# Designing a minibinder against shikimate kinase

A phenylalanine flanked by glutamates on a surface helix is the landmark of this site on shikimate kinase from a Rhodobiaceae bacterium. The binder has 77 residues and meets the target with an N-terminal loop and two helices. All structures and outcomes here are computational predictions, untested by experiment.

Target sequence: MINKLTKISLTGMMGSGKTSIGKMLAKKINLPFYDSDKGIEDKLKIKISEIFETYGESWFREQEEKICKDILKKEKFVLALGGGAIINKEIRDNVVKNSLLIYLKTDENILFERLKKDKSRPLLKGSNLKKQINGILRDREKFYSKSNIVIENNVNDIETVVEEIMSLVKKSKL

Starting binder: QELPELTEDTPPAETYEVIKLYMKVVYAEIKRLRKLVAENPGTAAGKEYQAQLDDAYGDYAVLYEIHYYLSIKLANQ

Backbone model:
């Protein structure tokens, strides 16, 4: 029997607060915190942007699978998954089997507003980018629906979201 | 460097290639900012460069997510 109270995974798009919520949650429930993207960077001693530009996406996805597998074997964790990690069937099945999976659902406009900057990067403007972000959310929903718990984080109130998670985790014991 | 504009009507294959160009531009900026941060340790200028660098990493990550989505969409055609 897997003790899901000591093994928690967070999924959602970039900007959903996985890392900050995961860190605070892990601190409050006294579990080690892992971030799959950060874990790859720490292991390889380079940033994901350099990994992608130097080695390509396929190689990055192999590293992502390896690091997630290693973390999911641990006795205790809060794991923040990289945004696209849930698409990989091996990662998804392992996460669902070995942890309580929580989807941090975020409004599609959050990613668009990050790219919509009037001062530094005017070339990233346009409704085409918003269309692609909406497509990402639509196509990924079937994978996120494998989550045990869904929490909306549209106001970026980390402490409130963490308290909501803790409340739901206690109820799931029943 | 002049980048093609994206519009609502830009096809996915062309959008994919334009996103790749955007990623290369942001990556070049990341490299420039990393050098500036390393050259200005513990200074106000260095802290400003670090803030710009953190922002550029975030922009790259969003572009990367769009690029990945498009690569899967195009591969399924």
């Amino acid at each position: 029997m897997i003790n899901k109270l000591t093994k928690i995974s967070l999924t959602g798009m970039m900007g959903s607060g996985k890392t900050s919520i995961g860190k605070m949650l892990a601190k409050k429930i006294n579990l080690p915190f892992y971030d799959s993207d950060k874990g790859i960077e720490d292991k390889l001693k380079i940033k994901i942007s350099e990994i992608f530009e130097t080695y390509g996406e396929s190689w990055f996805r192999e590293q992502e699978e390896k690091i997630c597998k290693d973390i999911l074997k641990k006795e205790k964790f809060v794991l923040a998954l990289g945004g696209g990690a849930i698409i990989n069937k091996e990662i998804r099945d392992n996460v669902v089997k070995n942890s309580l999976l929580i989807y941090l659902k975020t409004d599609e406009n959050i990613l668009f507003e990050r790219l919509k900057k009037d001062k530094s990067r005017p070339l990233l403007k346009g409704s085409n980018l918003k269309k692609q972000i909406n497509g990402i959310l639509r196509d990924r929903e079937k994978f996120y629906s494998k989550s045990n718990i869904v929490i909306e984080n549209n106001v970026n109130d980390i402490e409130t979201v963490v308290e909501e998670i803790m409340s739901l985790v206690k109820k799931s014991k029943l | 460097q002049e980048l093609p504009e994206l519009t609502e009507d830009t096809p996915p294959a062309e959008t994919y290639e334009v996103i790749k160009l955007y990623m290369k531009v942001v990556y070049a900026e990341i490299k420039r900012l990393r050098k500036l941060v390393a050259e200005n340790p513990g200074t106000a200028a260095g802290k400003e460069y670090q803030a710009q660098l953190d922002d550029a990493y975030g922009d790259y990550a969003v572009l990367y997510e769009i690029h990945y989505y498009l690569s899967i969409k195009l591969a399924n055609q």

Each variant is built on and compared with the reference, the best design so far. Mutations always refer to the binder.

## The loop and the helix faces

Y22I, in helix 1, is predicted to be neutral, so the starting design remains the reference. Binder Tyr22 lies against target Leu123 and Leu124 and hydrogen bonds to the Leu123 backbone. Isoleucine keeps only the nonpolar contact with Leu123, suggesting that the hydrogen bond contributes little.

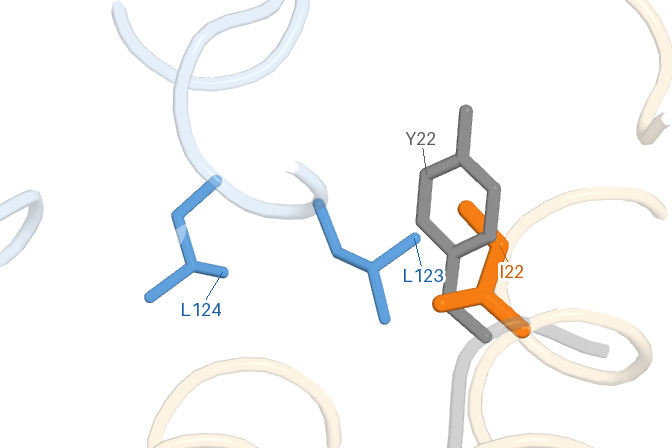
Y22I beside target Leu123 and Leu124, with the old side chain gray, the new one orange and target residues blue. Throughout, dashed lines are the polar contacts of just the one model drawn; a bond that most other predictions lack is treated as absent in the text.

With L3H in the loop and Y60L in helix 2, computed binding goes down, and both are dropped. In the reference, binder Leu3 touches target Leu123, while Tyr60 covers target Ser49, Phe52 and Glu53 and hydrogen bonds to that glutamate. The variant cannot be placed reliably on the target, so its contacts offer no explanation.

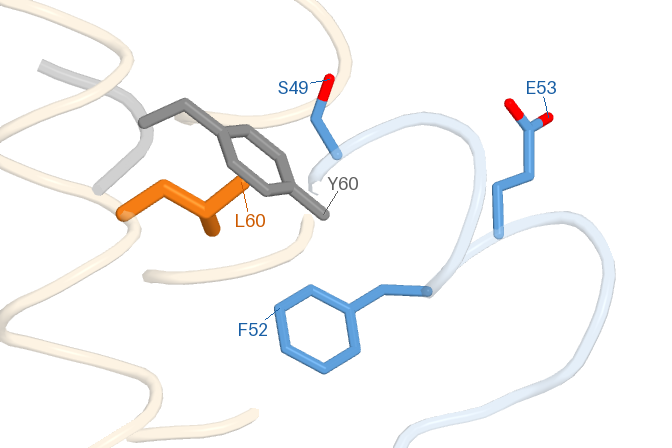
Y60L with target Ser49, Phe52 and Glu53.

The loop mutation L6F gives a predicted gain and enters the reference. Both side chains rest on target Asn128. Elsewhere, binder Val62 trades target Leu115 for Leu124, and binder Thr15 and Asp55 lose contacts. None of this clearly accounts for the gain.

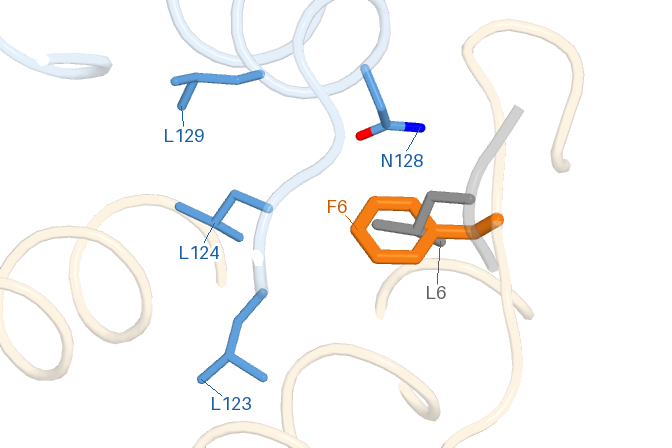
L6F among target Leu123, Leu124, Asn128 and Leu129.

## Helix 2 and its neighbors

Y64R and Y69H together are computed to be favorable and are carried forward. Binder Tyr64 touches target Phe52, Glu57 and Arg61, hydrogen bonding to the last. Arginine instead lies along target Ile48 and Phe52 and forms a salt bridge with Asp37, despite the like charge of Arg61 nearby. Binder His69 keeps the tyrosine's contacts with target Gly135, Ile136 and Asp139. Arginine's nonpolar stem and charged tip may suit this mixed surface, but neither mutation is tested alone.

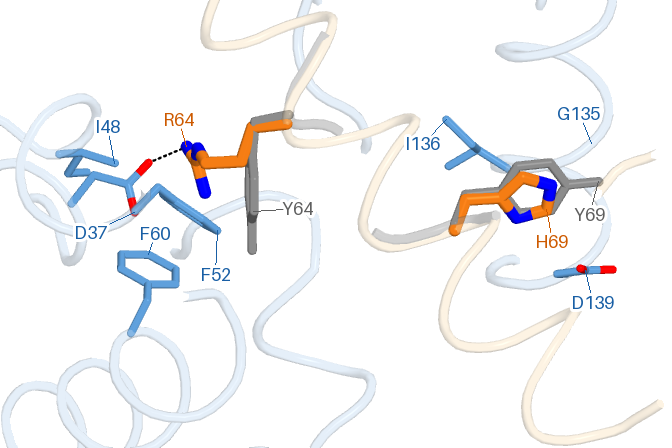
Y64R and Y69H with target Asp37, Ile48, Phe52, Gly135, Ile136 and Asp139.

M23F, in helix 1, is predicted to be deleterious and is not kept. The methionine grazes target Glu53, whereas phenylalanine finds no stable partner. Binder Tyr60 also leaves Glu53 and hydrogen bonds to the target Ser49 backbone instead, so the bulkier ring may act by disturbing a neighbor.

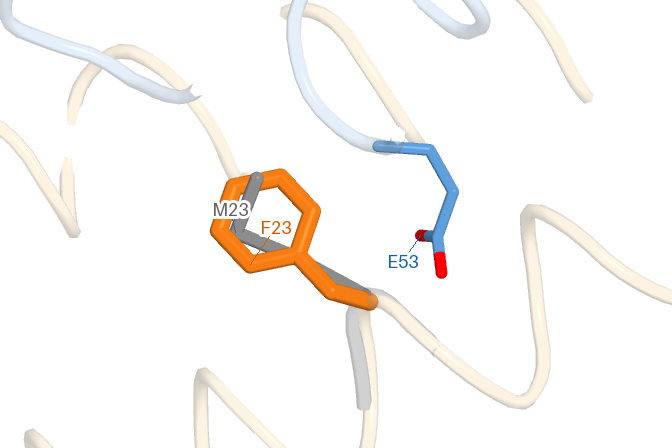
M23F near target Glu53.

A61G leaves computed binding essentially unchanged, and the reference keeps alanine. Either residue only brushes target Met14, so the methyl group probably adds little to the interface.

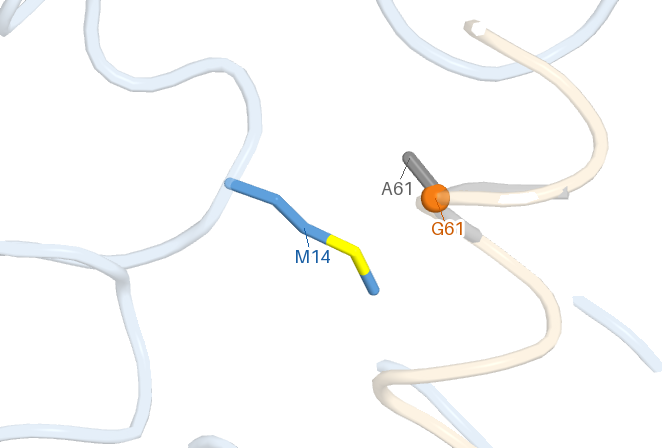
A61G near target Met14.

Combining T7I with Y60I brings a large predicted loss, and the pair is discarded. Binder position 7 gives up a faint contact with target Asn128. Binder Ile60 scarcely reaches target Ser49 and loses Phe52 and Glu53, while the salt bridge from binder Lys24 to Glu53 also disappears. A short, branched side chain cannot supply tyrosine's ring or hydrogen bond, which plausibly explains much of the loss, though T7I may contribute.

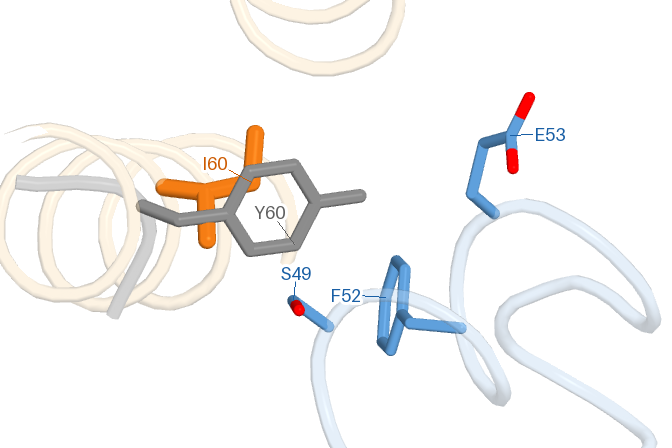
Y60I with target Ser49, Phe52 and Glu53.

E65F with Y68L is computed to be unfavorable, leaving the reference as it is. Binder Glu65 touches target Met14 and pairs with Arg140. Phenylalanine spreads over target Met13, Met14, Gly83, Ile136 and Arg140 but cannot balance the arginine's charge. Binder Leu68 retains target Glu57 and Arg61 while losing Gly84 and Ile87, and binder Arg64 parts from target Asp37. The added nonpolar contact apparently fails to repay these losses.

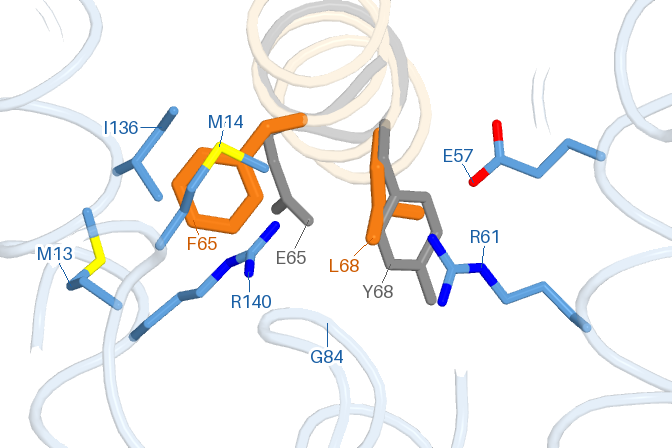
E65F and Y68L with target Met13, Met14, Glu57, Arg61 and Arg140.

When I30V, E65F and L70S are combined, computed binding goes down sharply, and none is retained. Binder Phe65 again replaces the salt bridge to target Arg140 with broader packing. Binder position 30 still skims target Ser49, and Ser70 loses the leucine's light touch on target Gln132. Binder His69 and Lys73 gain polar contacts with target Asp139, but binder Glu8 loses its backbone hydrogen bonds. The recurrence of E65F suggests that the glutamate matters, without isolating it.

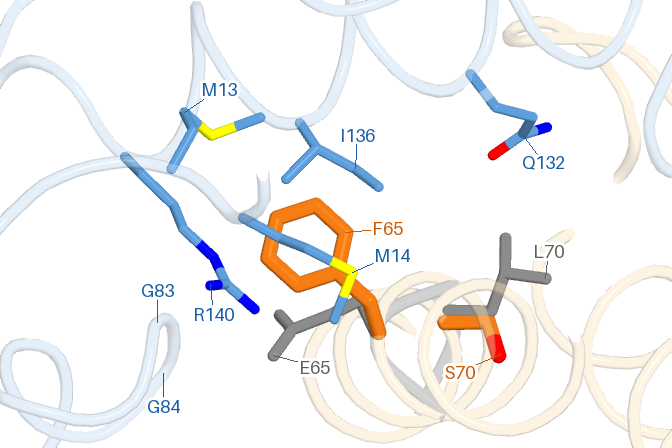
E65F and L70S with target Met13, Met14, Gln132, Ile136 and Arg140.

## Around target Glu53, Glu57 and Arg61

The variant carrying F6L, Y60H and Y68S is predicted to be beneficial and becomes the reference. Binder position 6 returns to leucine, still against target Asn128. Binder His60 gives up target Phe52 but preserves the contact with Ser49 and the hydrogen bond to Glu53. Binder Ser68 exchanges tyrosine's broad packing for hydrogen bonds to target Glu57 and Arg61.

Smaller polar side chains may fit this charged surface better, although the credit cannot be divided. The gain comes even as binder Lys24 and Arg64 lose their salt bridges to target Glu53 and Asp37, respectively.

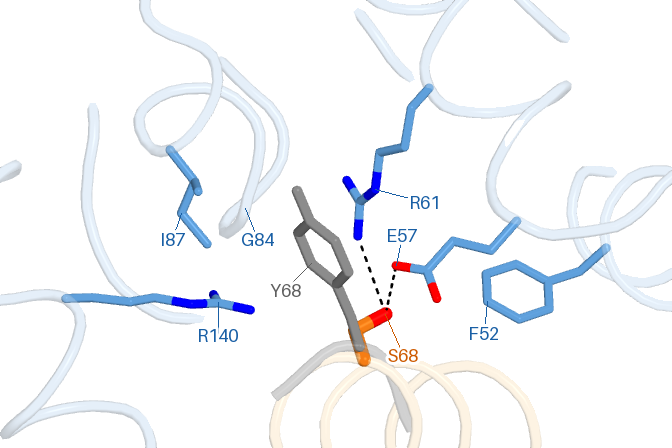
Y68S with target Phe52, Glu57, Arg61, Gly84 and Ile87.

Y27R plus L70V is computed to be strongly unfavorable and is set aside. Binder Tyr27 spans target Ser49, Glu50 and Glu53. Arginine leaves Glu50 and forms a salt bridge with Glu53, while binder His60 loses its hold on that same glutamate, which suggests competition. Binder position 70 stays in marginal contact with target Gln132, but valine is a poorer helix former and could also contribute.

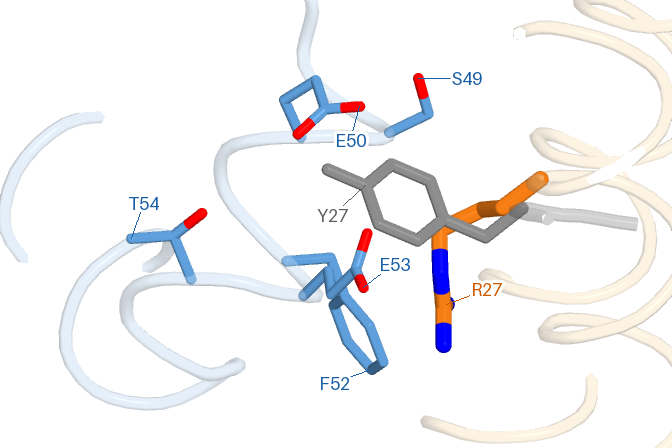
Y27R with target Ser49, Glu50 and Glu53.

Y22F and S68P produce a large predicted loss and are not adopted. Binder position 22 still meets target Leu123. Binder Pro68 touches target Glu57 but loses serine's hydrogen bonds to Glu57 and Arg61. The whole binder shifts, and its His67 leaves target Phe52. Proline inside helix 2 is the likelier cause, since it lacks the backbone NH that a helix uses.

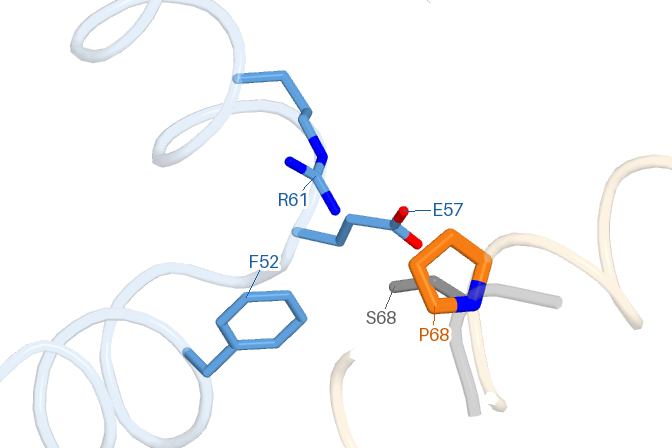
S68P with target Phe52, Glu57 and Arg61.

## From target Leu123 to Asp139

T15W, Y22M and I66S are jointly predicted to be deleterious, so the reference stands. Binder Trp15 settles against target Asn128, Lys131 and Gln132, where threonine makes only glancing contact. Binder Met22 adds target Arg121 to Leu123, and binder Ser66 adds a hydrogen bond to the existing contact with target Gln132. However, binder Leu6, Thr7 and Glu8 lose contacts with target Asn128 and Ser127, perhaps because tryptophan crowds the loop.

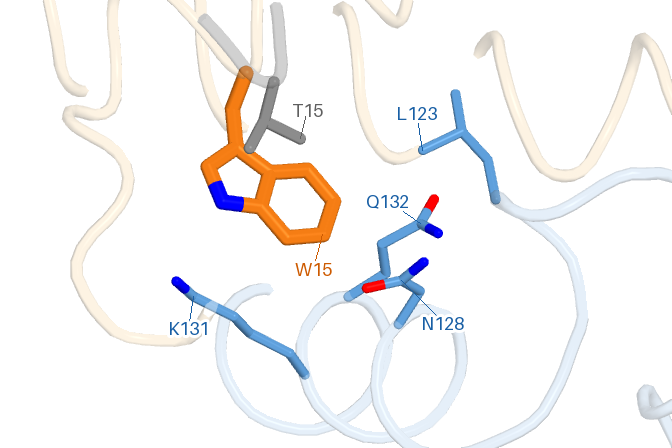
T15W with target Leu123, Asn128, Lys131 and Gln132.

With H69R alone, computed binding goes down steeply, and histidine stays. Arginine keeps the contacts with target Gly135 and Ile136, adding a hydrogen bond to the Gly135 backbone and a salt bridge to Asp139. Binder Glu8 loses target Ser127, but the contacts do not explain so large a drop. A compact ring may suit this spot better than a long, flexible chain.

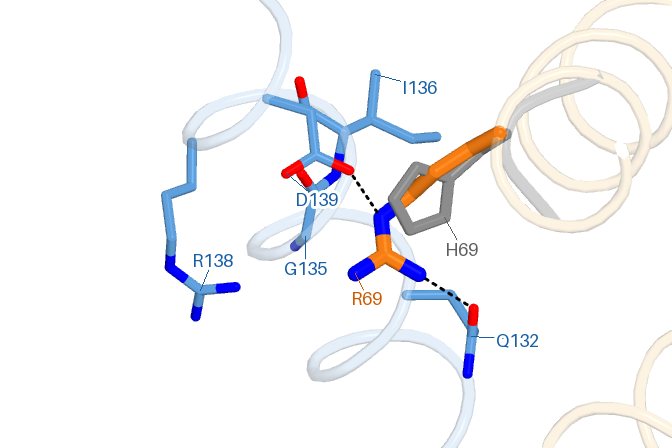
H69R with target Gly135, Ile136, Arg138 and Asp139.

E8D with Y22Q is predicted to be neutral and is not carried forward. Binder Asp8 keeps the contact with target Ser127 and the backbone hydrogen bond to Lys131, and now also rests against that lysine. Binder Gln22 stays on target Leu123 and adds a hydrogen bond to its backbone. As with Y22I, position 22 appears tolerant.

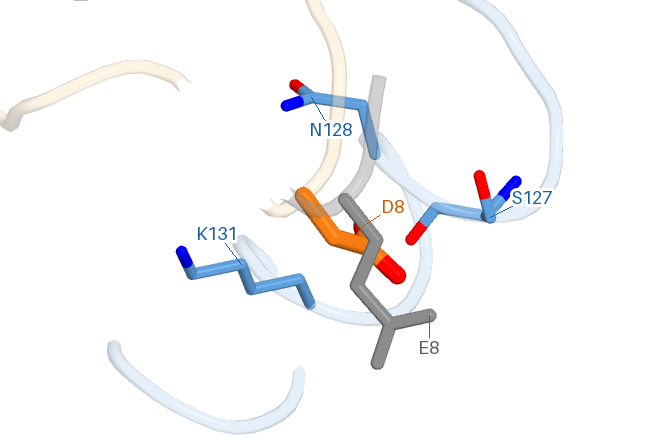
E8D with target Ser127, Asn128 and Lys131.

## The whole interface

The best design overall carries Y60H, Y64R, Y68S and Y69H, with Leu6 restored. It shows a large predicted gain over the start, and its interface is modelled with confidence.

Final binder: QELPELTEDTPPAETYEVIKLYMKVVYAEIKRLRKLVAENPGTAAGKEYQAQLDDAYGDHAVLREIHSHLSIKLANQ

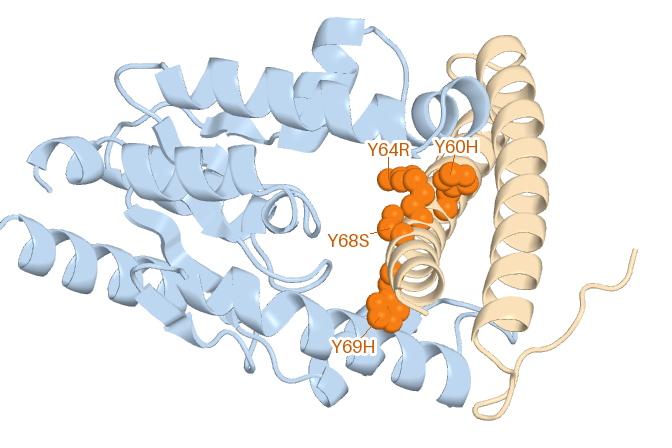
The final complex, with the target pale blue, the binder pale orange and side chains that differ from the start as orange spheres.

The predictions favor an interface carried by helix 2. Binder position 60 suits a ring that hydrogen bonds to target Glu53, and position 68 a small polar side chain reaching target Glu57 and Arg61. Arginine fits at 64 along target Ile48 and Phe52, glutamate at 65 opposite target Arg140, and histidine at 69 against target Gly135, Ile136 and Asp139. Support comes from binder Tyr27 near target Glu53 and from the loop along target Ser127 and Asn128. Most of these preferences are inferred from combined mutations.

The predictions most directly disfavor phenylalanine at binder position 23 and arginine at 69. Combined variants also argue against aliphatic residues at 60, phenylalanine at 65, proline at 68, arginine at 27, tryptophan at 15 and replacing Leu70. On this target, they favor preserving the polar contacts with Glu53, Glu57, Arg61 and Arg140 over simply adding bulk or new salt bridges.